# Shaping a minibinder for a Staphylococcus PHP domain protein

The target is a PHP domain-containing protein from Staphylococcus.

Target sequence: MKELGVLNHNEINKKLSTEDAYKRARPSHVTLIVQNQQGLKNLFKIVSASLVKYFYRTPRIPRSLLDEYREGLLVGT

Starting binder: PIIYADPLSKEFAELFAQEPKSEEDEDRALERLRELGRKFARENGISDSSKTYEIEVNLGFGLTLVFDAKTNEVISAMLEIN

Computed backbone of the complex, before any changes:
């Protein structure tokens, strides 16, 4: 259920791919704070992918994207 | 001082739309951030007596970039996701 980033929950049925599930989950509030230069580079990649790959009405951040680029970031809720 | 820039948001959004694919791309992206920060700090009269300045960028989520006023390098950032 946590495959698609920071979204709170996911309504899954047989016809939805992992790629599309991020569109149905309700976003949660998350704050990312850069701690070092590696974190800054990683934040850049997160923002870029959110704008290019995972945009749906607003930029979205799948949990897997955050998990991949977490180094150097503080994650708050 | 804080710089609010709806036209600036567009320039930053265009920069972020270039996905880095290599370490070289990552380094280039940081340099582009520095250059864009310098441009907007100059246009907004940020003085040498400042230690830092902030640019708030609206990308659909809130992005705050903190720059060193002397080097114009990004030294911190915060992304708020709703």
């Amino acid at each position: 259920m946590k495959e698609l980033g920071v979204l709170n929950h996911n309504e899954i049925n047989k016809k939805l791919s992992t790629e599309d599930a991020y569109k149905r989950a309700r976003p949660s509030h998350v704050t990312l704070i850069v701690q070092n230069q590696q974190g800054l580079k990683n934040l850049f990649k997160i923002v870029s992918a959110s704008l290019v790959k995972y945009f749906y009405r607003t930029p979205r951040i799948p949990r897997s994207l955050l998990d991949e680029y977490r180094e150097g970031l503080l994650v708050g809720t | 001082p804080i710089i609010y820039a709806d036209p600036l948001s567009k320039e930053f959004a265009e920069l972020f739309a270039q996905e880095p694919k290599s370490e070289e791309d990552e380094d280039r992206a940081l340099e582009r951030l520095r250059e864009l920060g310098r441009k907007f700090a100059r246009e907004n009269g940020i003085s040498d007596s400042s230690k830092t300045y902030e640019i708030e960028v609206n990308l659909g989520f809130g992005l705050t970039l903190v720059f060193d006023a002397k080097t114009n390098e990004v030294i911190s950032a915060m992304l708020e996701i709703n």

All structures and binding effects described here come from computation rather than measurement.

## Along the target's helix and strand

Q: Binder Leu30 rests against target Gln37, Leu40 and Lys41, while binder Ala77 pairs backbones with target Val34. What do L30N and A77R do together?

A: The candidate is predicted to bind far more weakly than its parent, the starting design. The binder cannot be placed reliably, so contacts offer no explanation.

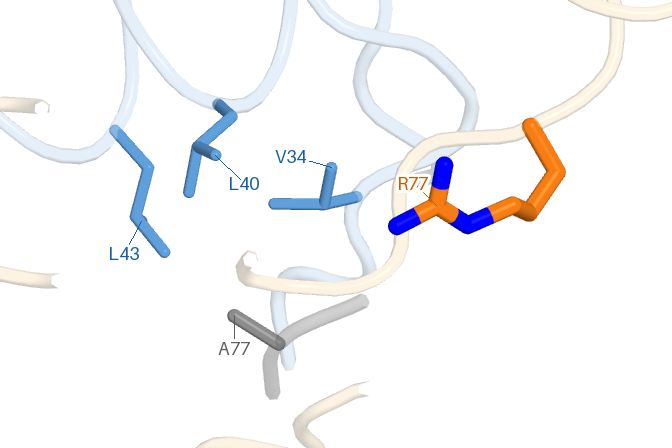
A77R overlaid on the parent's pose, with the old side chain gray, the new one orange, and target Val34, Leu40 and Leu43 blue. Here and below, any dashes link polar atoms that lie close in one sampled model; the text goes by what most predictions agree on, which may be fewer bonds.

Q: In a binder loop, Glu19 touches target Ser48 and Val52 and forms a salt bridge with Lys53. How does E19I fare?

A: It is superior by the score and becomes the parent. Ile19 covers the same target residues and adds Ala49. Nonpolar packing on this stretch of helix seems worth more than the salt bridge.

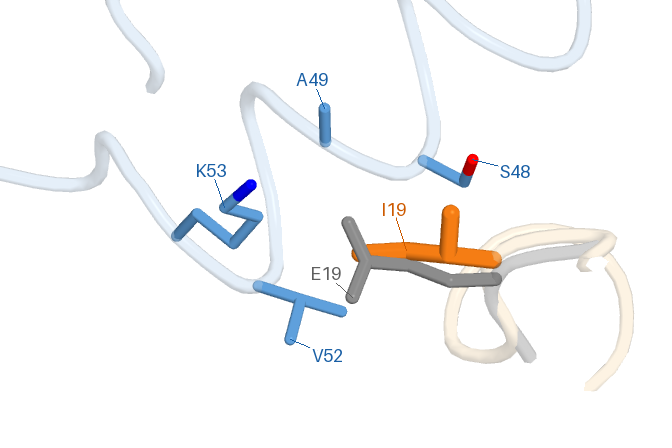
E19I beside target Ser48, Ala49, Val52 and Lys53.

Q: Binder Ala17 grazes target Val52, binder Ile19 lies on the target helix, and binder Ala77 pairs with target Val34. What follows from A17V, I19E and A77L?

A: Predicted binding is much weaker. In a shifted pose, Val17 meets target Val52, Glu19 only skims the helix, and Leu77 pairs with target Leu32 while touching Leu43 and Val47. The strand pairing has slipped, though no single substitution can be blamed.

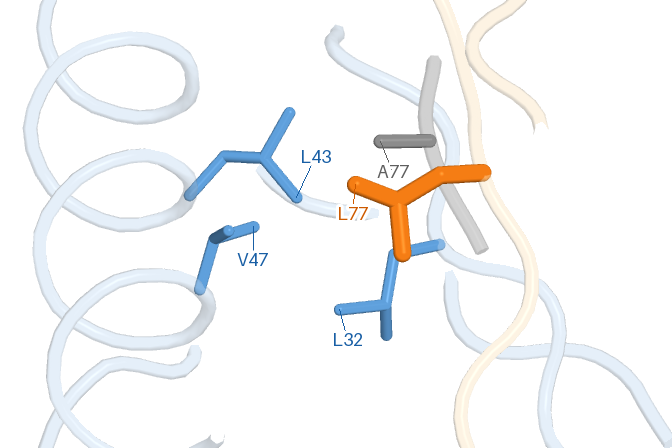
A77L near target Leu32, Leu43 and Val47, with the old binder overlaid on the new pose.

Q: Binder loop residue Phe16 sits on target Phe44 and Val47. What happens with F16L?

A: This candidate is inferior by the score. Leu16 keeps both partners, reaches target Leu51 and makes a backbone hydrogen bond to Ser48, but the pose moves and binder Ile19 loses target Ser48 and Ala49. The phenyl ring may help seat the whole loop.

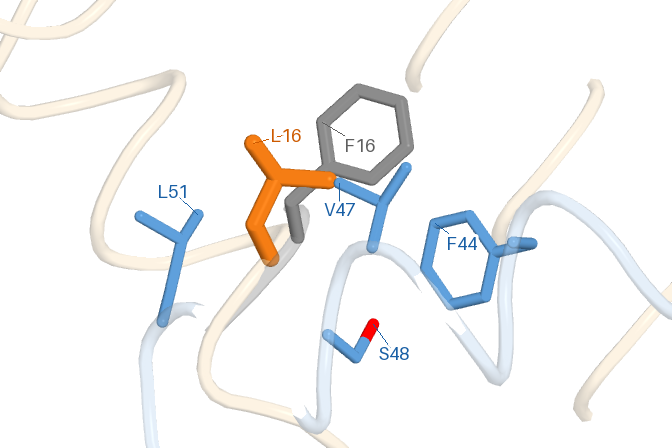
F16L among target Phe44, Val47, Ser48 and Leu51.

Q: Binder Ile19 contacts target Ser48, Ala49, Val52 and Lys53, and binder Leu30 contacts target Gln37, Leu40 and Lys41. What about I19E with L30H?

A: The candidate is predicted to bind more weakly. Glu19 retains only target Ser48 and Val52, and His30 just brushes target Phe44. Undoing the favorable isoleucine probably contributes, while the histidine's own effect is not isolated.

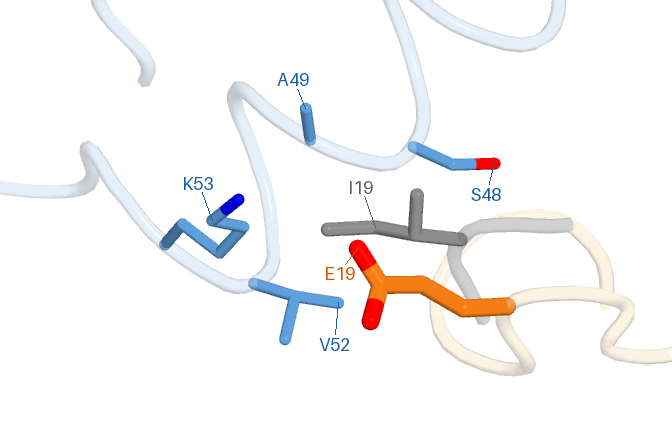
I19E facing target Ser48, Ala49, Val52 and Lys53.

Q: Binder Phe16 leans on target Phe44 and Val47, while binder Glu23 and Gly60 lightly touch target Lys41 and Pro59, respectively. Where do F16V, E23Y and G60V lead?

A: By the score, the result is far inferior, and no dependable pose emerges. Losing the ring or the flexible loop glycine could matter, but the effects cannot be separated.

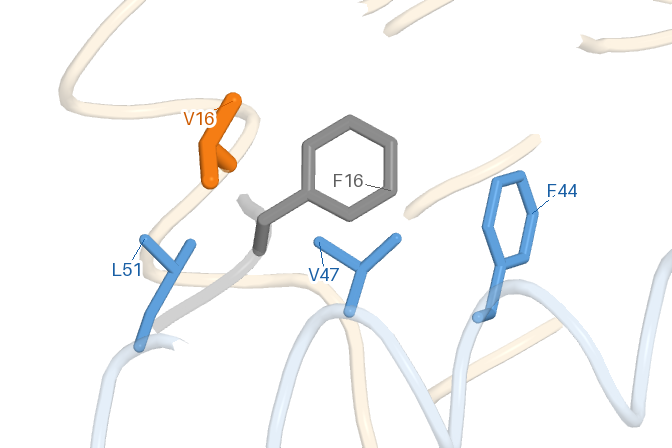
F16V with target Phe44, Val47 and Leu51.

Q: Binder Leu30 meets target Gln37, Leu40 and Lys41. On the binder's strand, Ile81 touches target Val30 and Ile61. How do L30Q and I81Y compare?

A: Weaker binding is predicted. Gln30 keeps only target Leu40. Tyr81 preserves the backbone pairing with target Val30, but its side chain lies against Pro59, Arg60 and Ile61 and hydrogen-bonds to the Pro59 backbone. These gains apparently fail to offset the losses, which include binder Leu79's contact with target Val47.

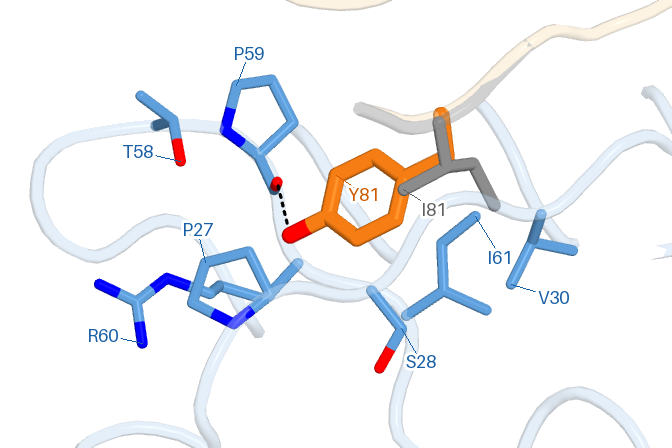
I81Y amid target residues including Val30, Pro59, Arg60 and Ile61.

Q: Binder Leu15 touches target Phe44 from the loop, and binder Leu30 touches target Gln37, Leu40 and Lys41 from the helix. What comes of L15P plus L30H?

A: This candidate is predicted to bind more tightly, and both substitutions join E19I in the parent. Pro15 has no lasting target contact, while His30 settles against target Leu40 and Phe44. Proline may stiffen the loop as the histidine ring finds an aromatic partner, but the credit belongs to the pair.

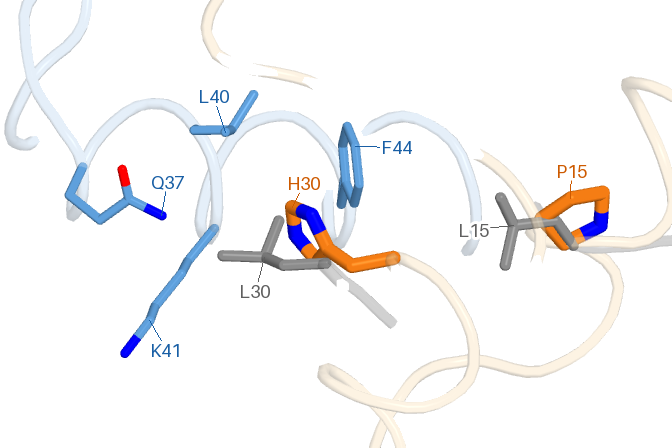
L30H and L15P with target Gln37, Leu40, Lys41 and Phe44.

## The hydrophobic surface beside the paired strands

Q: Binder Leu79 pairs backbones with target Leu32 and nestles among Leu32, Leu43 and Val47. What does L79A do?

A: The candidate is far inferior by the score. Ala79 keeps the backbone hydrogen bond but none of the packing, and binder Phe61 loses target Ser50 and Ile61. A methyl group probably leaves this hollow unfilled.

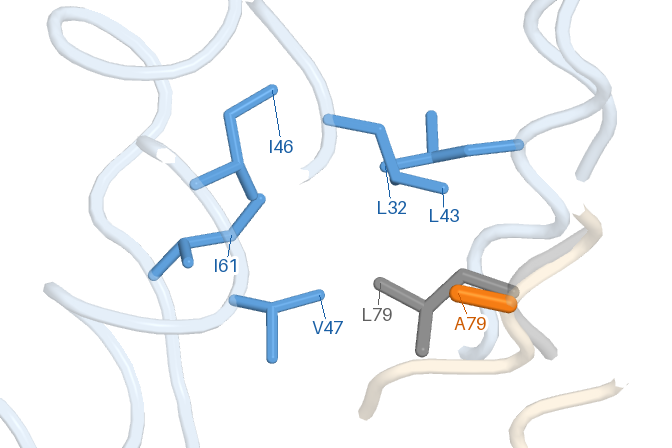
L79A surrounded by target Leu32, Leu43, Ile46, Val47 and Ile61.

Q: And L79V, replacing that same leucine against target Leu32, Leu43 and Val47?

A: Again, predicted binding is far weaker. Val79 holds the backbone pairing and touches target Leu4 and Leu43, but its side chain misses Leu32 and Val47. Valine is hydrophobic and suits strands, yet it seems to lack the reach.

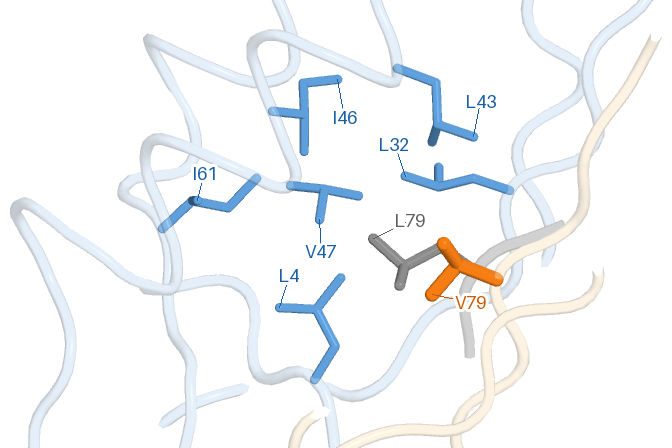
L79V near target residues including Leu4, Leu32, Leu43 and Val47.

Q: Binder Phe16 contacts target Phe44 and Val47, and binder His30 contacts target Leu40 and Phe44. What is the effect of F16W with H30L?

A: The combination is inferior by the score. Both new side chains keep those partners, and contacts appear elsewhere, so the contacts do not explain the decline.

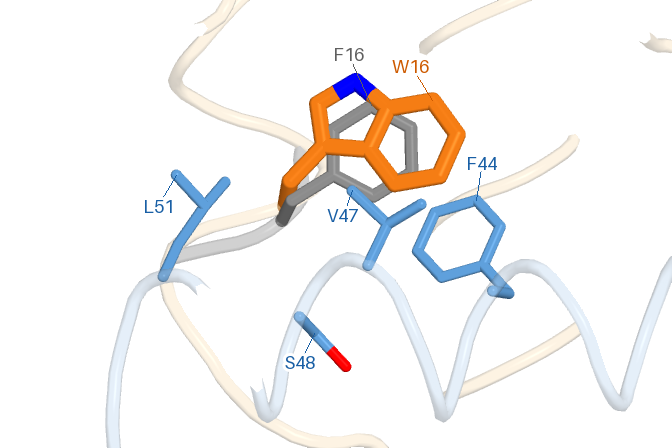
F16W alongside target Phe44, Val47, Ser48 and Leu51.

Q: Binder Val74 touches target Leu40, binder Leu79 sits among target Leu32, Leu43 and Val47, and binder Glu80 skims target Val30 and Thr31. How do V74I, L79N and E80T fare?

A: The candidate is predicted to bind more weakly. Ile74 adds target Phe44 and a backbone hydrogen bond to Gln37, and Thr80 meets target Met1. Asn79 keeps its backbone pairing but trades the hydrophobic cluster for target Thr31. That trade is probably costly, perhaps cushioned by the other substitutions.

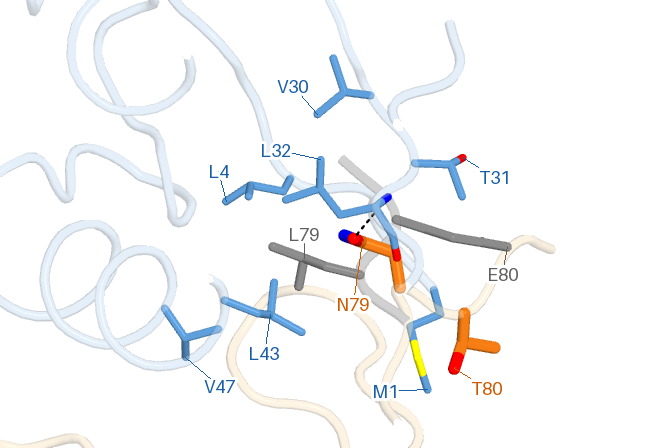
L79N and E80T with target residues including Met1, Thr31, Leu32, Leu43 and Val47.

## The binder's helix and flanking loops

Q: Binder Leu33 lies against target Phe44, while binder Asp27 and Glu56 make no persistent target contact. What do D27S, L33A and E56V bring?

A: Tighter binding is predicted, and all three pass into the parent. Ala33 still touches target Phe44, Ser27 and Val56 remain without steady partners, and binder Glu26 regains target Lys41. The helix may sit more comfortably, though the contacts say little about which substitution helps.

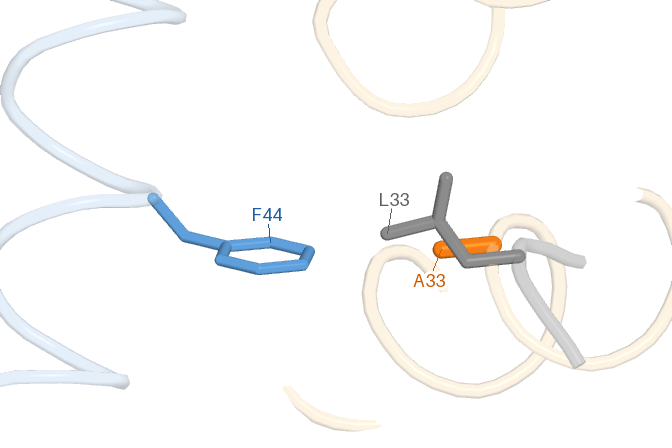
L33A next to target Phe44.

Q: Binder His30 rests on target Leu40 and Phe44. What happens with H30E alone?

A: By the score, it is far inferior. Glu30 keeps target Phe44 but loses Leu40, and binder Val74 parts from target Phe44. A negative charge likely sits poorly on this nonpolar patch.

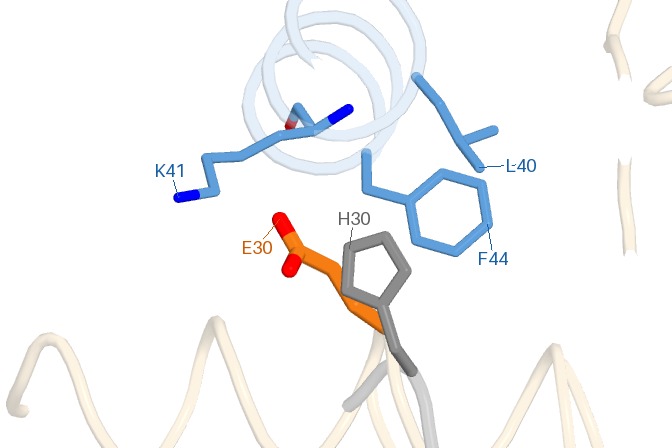
H30E opposite target Leu40, Lys41 and Phe44.

Q: From a binder loop, Phe61 spans target Val47, Ser50, Leu51, Pro59 and Ile61. How does F61G compare?

A: It is predicted to bind more weakly. Gly61 manages only a glancing contact with target Pro59, suggesting that the ring fills the space between the target's helix and loop.

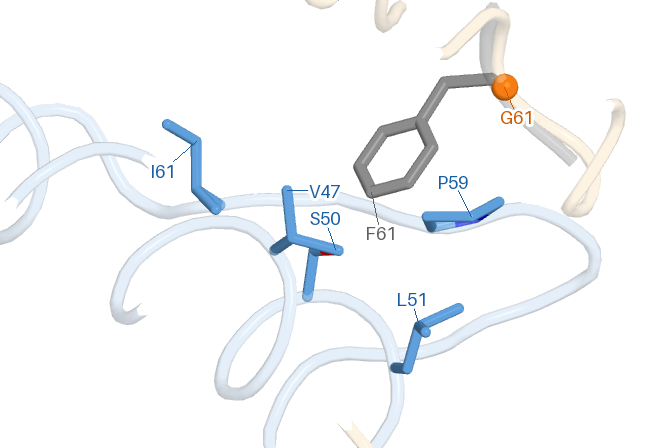
F61G with target Val47, Ser50, Leu51, Pro59 and Ile61.

Q: Binder Glu26 touches target Lys41 and forms a salt bridge with Lys45, while binder Asn82 hydrogen-bonds to target His29. What results from E26P and N82G?

A: Much weaker binding is predicted, so the parent stands. Pro26 touches target Lys45 without the charge pairing, Gly82 bonds to target His29 through its backbone, and binder Ile19 loses target Ala49 and Lys53. The missing salt bridge and a proline within a helix are plausible causes, but N82G may contribute too.

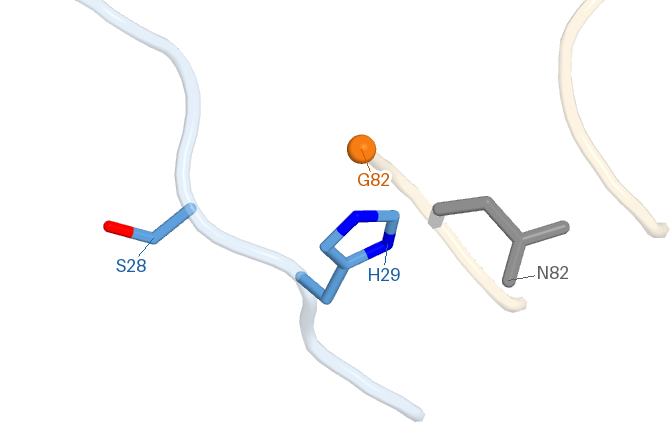
N82G beside target Ser28 and His29.

## The whole interface

The best design carries L15P, E19I, D27S, L30H, L33A and E56V. It is far superior to the start by the score, and its interface is predicted with confidence.

Final binder: PIIYADPLSKEFAEPFAQIPKSEEDESRAHERARELGRKFARENGISDSSKTYEIVVNLGFGLTLVFDAKTNEVISAMLEIN

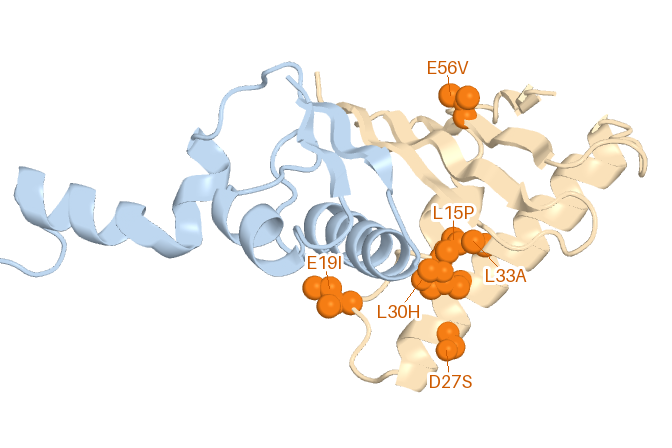
The final complex, with the target pale blue, the binder pale orange and side chains changed from the start as orange spheres.

The predictions favor a binder strand whose residues 77, 79 and 81 pair backbones with target Val34, Leu32 and Val30. Pairing alone appears insufficient: binder position 79 needs leucine's hydrophobic reach toward target Leu32, Leu43 and Val47. Along the target helix, single substitutions support the binder's phenyl rings at 16 and 61 and nonpolar isoleucine at 19.

Binder His30 suits target Leu40 and Phe44 far better than glutamate does. Keeping binder Ile81, and binder Glu26 opposite target Lys45, also looks useful, although that evidence comes from combined substitutions.

The predictions discourage shrinking binder positions 16, 61 or 79 and placing a negative charge at 19 or 30. They also caution against prizing new contacts for their own sake, especially when these come at the expense of the existing hydrophobic packing.